# Designing a nanobody against a bacterial PTS lactose/cellobiose-specific IIB subunit

The target was the lactose/cellobiose-specific IIB subunit of a bacterial phosphotransferase system (PTS).

Target sequence: MIKILLACNAGMSTSLLVNKMKKVAAEHKLEADIKAVPEIQAPSHFNDINILLLGPQIKFLENKMIELADGRFPVVTINTQKYGMMDGLGVLKDAILAIKEFKKANAQ

Starting nanobody, numbered sequentially along the chain: DVQLVESGGGLVQAGGSLRLSCAASGFTISDYDVYWGRQAPGKGREWVSDIDLDSGDTYYASSVKGRFTISRDNAKNTLYLQMNNLKPEDTALYYCVKTSRTPGQFKFRVWGQGTQVTVSS

The two are predicted to dock like this:
């Protein structure tokens, strides 16, 4: 089970993106738990996720969130074009690759 | 070799000022996202301030906003943190962090050993 948390300050666009990501995960038989929260609520989930995705409007919080994550999981800002196009597949692929890269970096 | 060396820390009275330097070697500081963090005794690490690589906009933790100023001197390959009106709560090891992105957008970090700042009452 891969647990993906999205954080941003714009609710409607993020909900649509999450739904598209869930559809892609189901189509590929990927066991994923995908949730979206306002950025202020994100730290309360940090003991229970594999990756934090930030909406592009809150990119300026990336380094803050990385320090709060304290090496437990990768923090990735969603590509602006993929977010604007609601590219659920592209965002999901980026997330899975980042988790893989994070595991590889921590195994050394 | 990539290296970050912090300096300018020390003991200072509350209300005082210090200027921290982060000298970079092995890479060009303007090409990477480099930021200040700190770690107080017995606490986790805290992000303090960064400069947006593209826009040059500066950002600060709420606890230091209005008192600290981040700046960069590309000719000297150095990041600075001007700290004014220091408080005992600012006592910490201050360090700078260089980040790089992987193809999957994973942000890999390298940081220096830090410089100690101690603020007495």

All structures and binding effects described here were predicted by computation, and none was measured.

## CDR2 and the aromatic residue at CDR3 position 106

The first design changed the binder's Tyr59 to Met and Phe106 to Trp. Tyr59, in CDR2, had rested against target Phe60, while Phe106, in CDR3, had nestled among target Pro74, Ala98, Glu101, Phe102 and Ala105. The design scored far below the starting nanobody, which remained the incumbent, the best design so far. No reliable binding geometry emerged, and the effects of the two substitutions could not be separated.

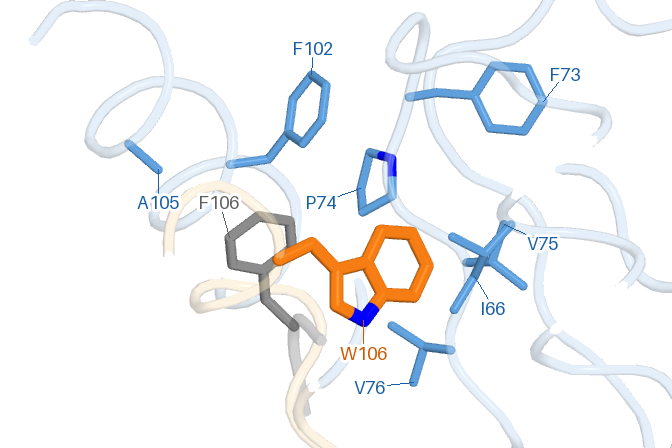
Phe106 to Trp, overlaid on the earlier pose near target Pro74, Phe102 and Ala105, with the old side chain gray, the new one orange and target residues blue. Each close-up shows one of several predicted models, with close polar atoms joined by dashes; the text goes by what most predictions agree on, which may be fewer bonds.

The next design made Phe106 to Trp alone, in the same largely nonpolar patch. Predicted affinity fell sharply, again without a dependable model of the complex. Tryptophan was thus enough to cause a loss in this background, perhaps because the loop could not accommodate the larger ring.

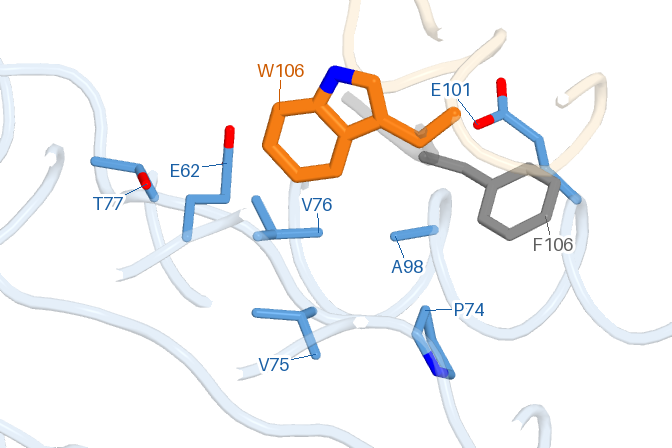
Phe106 to Trp, overlaid on the earlier pose near target Pro74, Ala98 and Glu101.

## The polar contacts around target Asn63

In CDR2, Asp50 to Asn replaced a carboxylate that had hydrogen-bonded to target Asn63 with a neutral amide. This design scored far below the incumbent and could not be placed on the target with confidence. Asparagine can also form hydrogen bonds, so the contacts did not explain so large a loss.

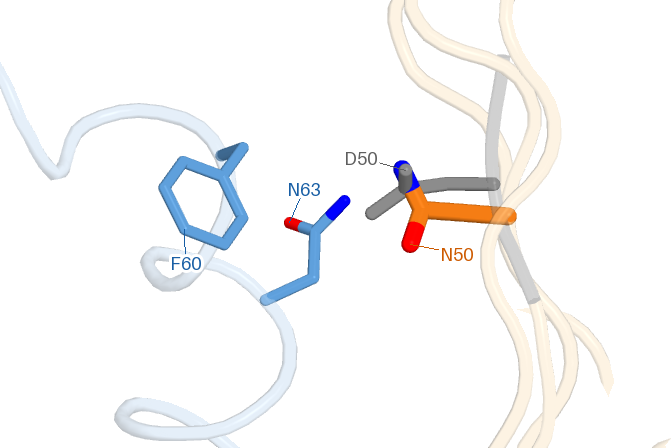
Asp50 to Asn, with target Phe60 and Asn63.

Asp33 to Leu altered a CDR1 residue that had also hydrogen-bonded to target Asn63, while lying near the like charge of target Glu62. The substitution was predicted to impair binding severely, and the binding mode became uncertain. Leucine's side chain cannot hydrogen-bond, so the bond may have been worth more than any relief from repulsion.

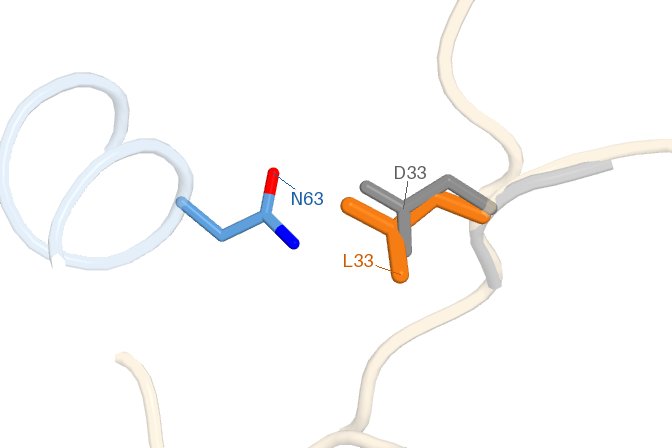
Asp33 to Leu, overlaid on the earlier pose beside target Asn63.

## CDR3 beside the target's strand and helix

Gln105 to Gly removed a CDR3 side chain that had only grazed target Val75, Val76 and Glu101. Predicted affinity rose, and this design became the incumbent. Gly105 kept the same faint contacts, so no new interaction accounted for the gain. Glycine permits backbone angles that other residues disfavor, and it may have let the loop settle with less strain.

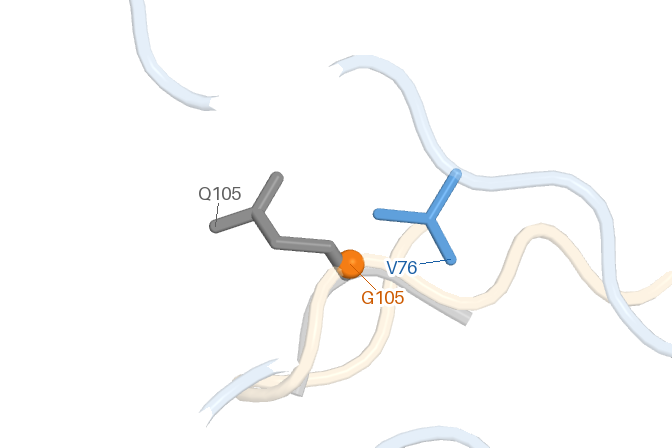
Gln105 to Gly, beside target Val76.

With Gly105 in place, the following design changed Phe106 to Trp, where the phenyl ring had lain between target Pro74 and the helix bearing Glu101. It scored above the incumbent and replaced it. Trp106 kept the packing against target Pro74, Ala98, Glu101, Phe102 and Ala105 and added a hydrogen bond to Glu101. Binder Pro103 now leaned on Glu101, binder Thr102 no longer did, and binder Asp33 was no longer close to target Glu62.

An indole offers a broad nonpolar face and an NH donor, a plausible match for a greasy patch edged by glutamate. Yet the same substitution had scored very poorly beside Gln105. Its benefit depended on its neighbor, probably because glycine gave the loop the freedom to seat the ring.

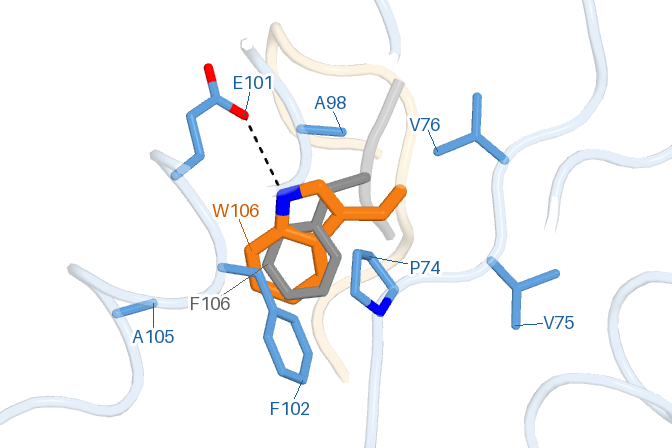
Phe106 to Trp, among target Pro74, Ala98, Glu101, Phe102 and Ala105.

## CDR2 opposite target Asn63

On the incumbent carrying Gly105 and Trp106, Asp50 to Phe put an aromatic ring in place of a hydrogen-bond partner of target Asn63. Predicted affinity dropped steeply, and no trustworthy pose was found. The ring was probably too bulky and nonpolar for this polar spot.

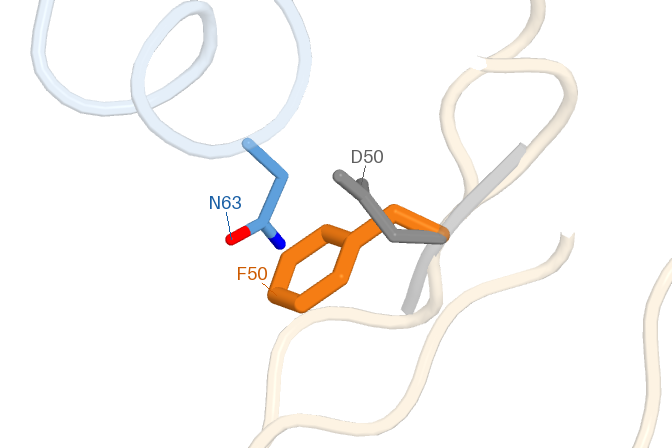
Asp50 to Phe, overlaid on the earlier pose beside target Asn63.

## The CDR3 loop around target Glu101

Gly105 to Gln was then paired with Phe108 to Arg. Gly105 had lightly brushed target Val75 and Val76, and Phe108 had made no consistent contact with the target. The pair scored far below the incumbent and gave no well-defined complex. It recreated the combination of Gln105 and Trp106, a likely cause, although this design alone could not clear Arg108.

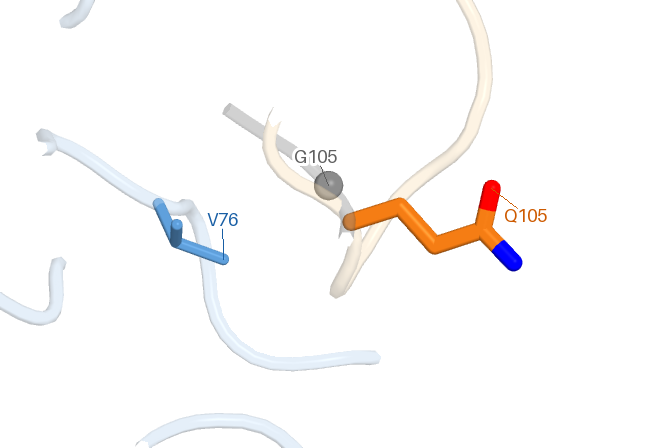
Gly105 to Gln, beside target Val76.

Gly104 to Asn added a side chain where the binder's backbone had hydrogen-bonded to target Glu101. This was predicted to impair binding greatly, leaving the nanobody's placement unresolved. A backbone bond can still depend on residue identity: the loop may have needed glycine's small size or flexibility to approach the helix.

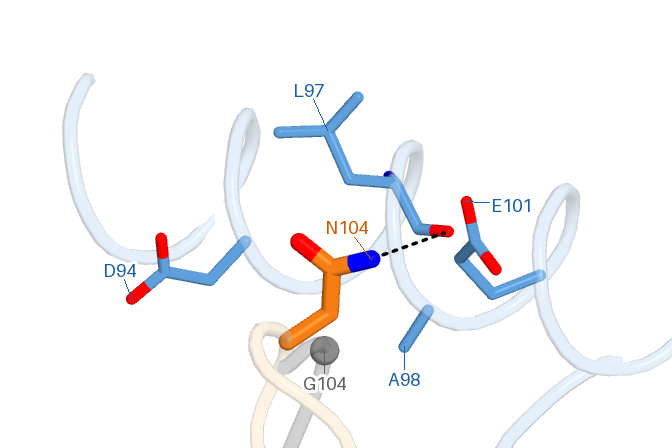
Gly104 to Asn, with target Asp94, Leu97, Ala98 and Glu101.

Another design combined Thr102 to Ile with Gly105 to Tyr. Thr102 had hydrogen-bonded to target Glu101, and Gly105 had skimmed the target strand at Val75 and Val76. Predicted affinity fell a long way, with no reliable structure to inspect. Losing the threonine hydroxyl, crowding position 105, or both could have been responsible.

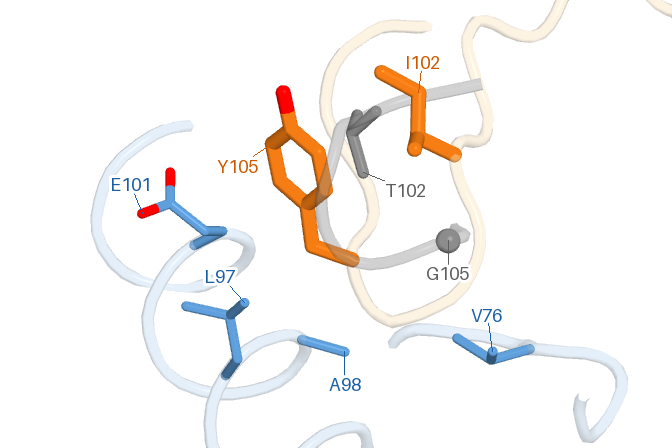
Thr102 to Ile and Gly105 to Tyr, with target Val76, Leu97, Ala98 and Glu101.

Pro103 to Lys exchanged a rigid residue that had rested on target Glu101 for a flexible, positive one. The design scored about level with the incumbent, which kept its proline. Lys103 made only glancing contact with target Leu97 and Glu101 and formed no salt bridge. The position appeared more tolerant than its neighbor Gly104, but placing an opposite charge near the glutamate brought no gain.

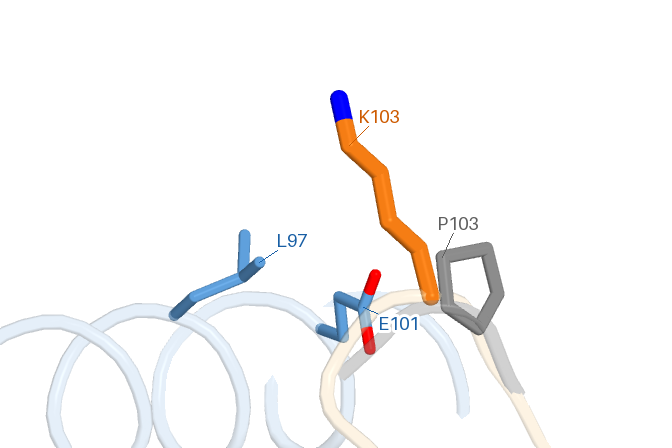
Pro103 to Lys, with target Leu97 and Glu101.

Val97 to Arg came together with Gly104 to Leu. Binder Val97, at the base of CDR3, had been in marginal contact with target Glu67, while Gly104 had supplied its backbone bond to target Glu101. The design scored far below the incumbent, and its pose was uncertain. The loss fitted a need for glycine at 104, but a long, charged residue at 97 might also have contributed.

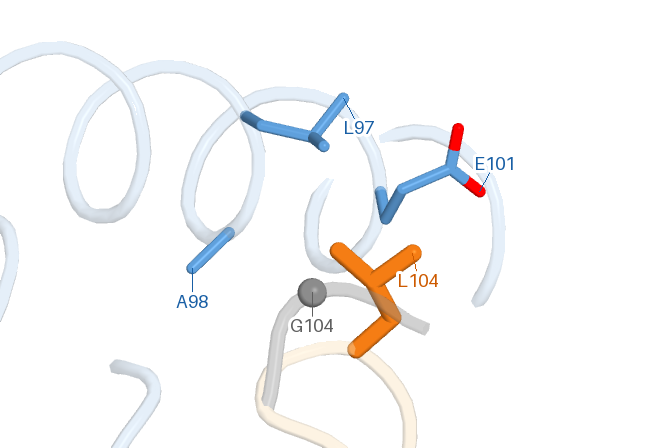
Gly104 to Leu, with target Leu97, Ala98 and Glu101.

## CDR2 and the flanks of CDR3

The next design joined Asp50 to Asn with Phe108 to Arg. Asp50 had hydrogen-bonded to target Asn63, whereas Phe108 had lacked a steady partner on the target. The pair was predicted to improve binding, and both substitutions passed into the new incumbent.

Asn50 only brushed target Asn63, and Arg108 only brushed target Ala105, so direct contacts did not explain the gain. Arginine might have influenced the loop's shape or complemented the acidic target surface from a distance. Asn50 had been very costly in the starting nanobody, so its effect evidently depended on the surrounding sequence.

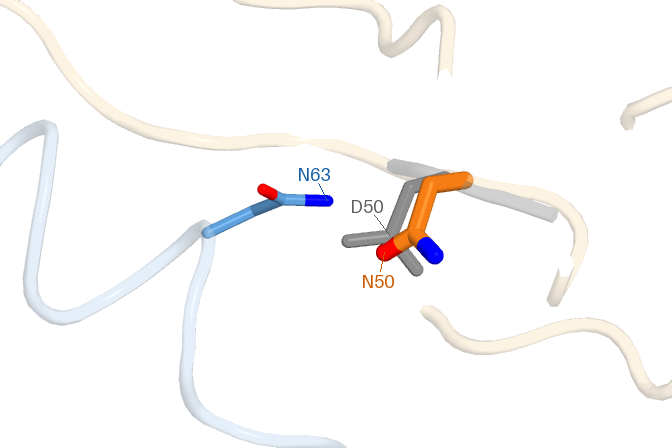
Asp50 to Asn, beside target Asn63.

Arg109 to Leu changed a CDR3 residue that had lain against target Ile66 and formed a salt bridge with target Glu67. Predicted affinity was essentially unchanged, and the incumbent stayed. Leu109 kept the Ile66 contact without the salt bridge, while binder Asn50 gained a hydrogen bond to target Asn63. Nonpolar packing may have been the main contribution of position 109, or the new bond may have offset the loss.

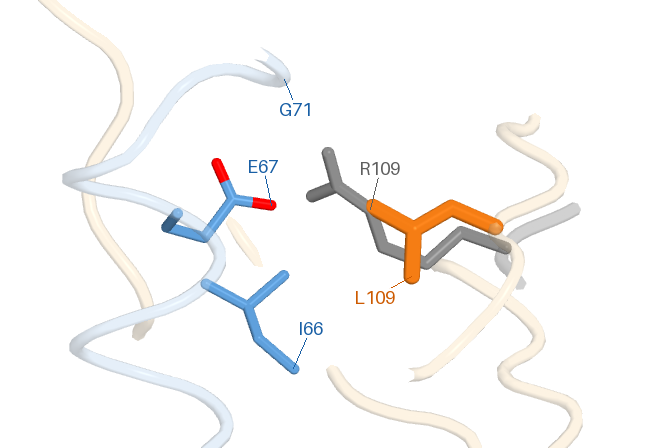
Arg109 to Leu, with target Ile66, Glu67 and Gly71.

Val97 to Lys placed a positive charge where the binder's valine had scarcely reached target Glu67. This design scored far below the incumbent, even though Lys97 pressed against Glu67 and formed a salt bridge with it. The cost of stripping water from lysine, or of losing a compact residue that supported the base of the loop, may have outweighed the new interaction. Either would also fit the earlier design containing Arg97.

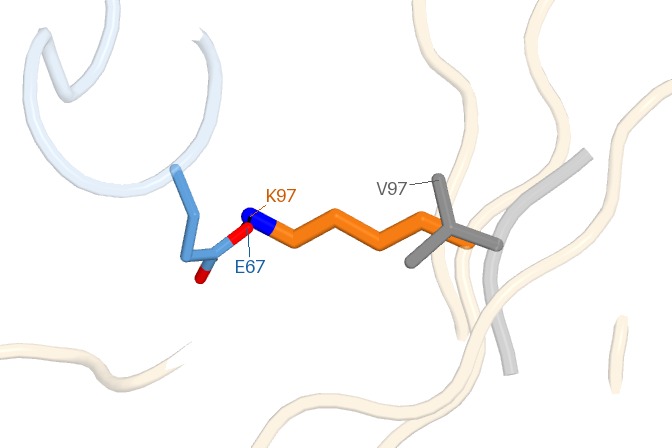
Val97 to Lys, beside target Glu67.

Asn50 to Asp restored the original CDR2 residue where asparagine had made only slight contact with target Asn63. The design scored about the same as the incumbent, so Asn50 was retained. Asp50 regained the hydrogen bond to Asn63 without evident benefit, which pointed to Arg108 as the likely source of the earlier paired gain. This design also differed only at position 105 from the low-scoring one with Gln105 and Arg108, reinforcing the case for Gly105.

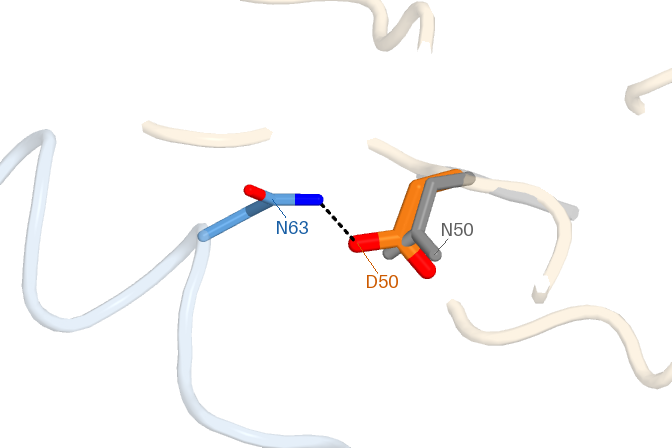
Asn50 to Asp, beside target Asn63.

## The whole interface

The best design overall carried Asp50 to Asn, Gln105 to Gly, Phe106 to Trp and Phe108 to Arg. It scored far above the starting nanobody, and its interface was predicted with confidence.

Final sequence: DVQLVESGGGLVQAGGSLRLSCAASGFTISDYDVYWGRQAPGKGREWVSNIDLDSGDTYYASSVKGRFTISRDNAKNTLYLQMNNLKPEDTALYYCVKTSRTPGGWKRRVWGQGTQVTVSS

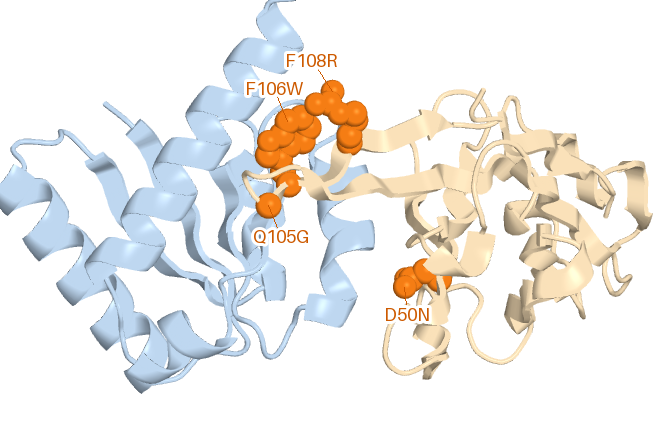
The final complex, with the target pale blue, the binder pale orange and the side chains that differ from the start as orange spheres.

The predictions favored a large aromatic residue at binder position 106, set against target Pro74, Ala98, Glu101, Phe102 and Ala105. Tryptophan was preferred to phenylalanine when glycine occupied position 105. The same loop gathered around target Glu101, with hydrogen bonds from Thr102, Trp106 and the backbone of Gly104, and packing from Pro103. Arginine appeared preferable at 108 despite making little contact.

Along the target helix from Phe60 to Glu67, the favored design mixed aromatic packing with polar contacts. Binder Tyr59 covered target Phe60, and binder Tyr35 and Trp47 lay against target Asn63 and Glu67. Binder Asp33 and Lys107 hydrogen-bonded to Asn63, as did binder Tyr35 and Tyr95 to Glu67. Salt bridges linked binder Arg101 and Lys107 to target Glu62, Arg109 to target Glu67, and Arg45 to nearby target Asp70. Most of these positions were never varied, so their importance was inferred from the modelled structure. Lysine at 103 and leucine at 109 were tolerated, and in the final background position 50 accepted either Asp or Asn.

The predictions disfavored large nonpolar residues at binder positions 33 and 50, a side chain at 104, glutamine at 105 beside Trp106, and a long positive residue in place of Val97, even one that formed a salt bridge.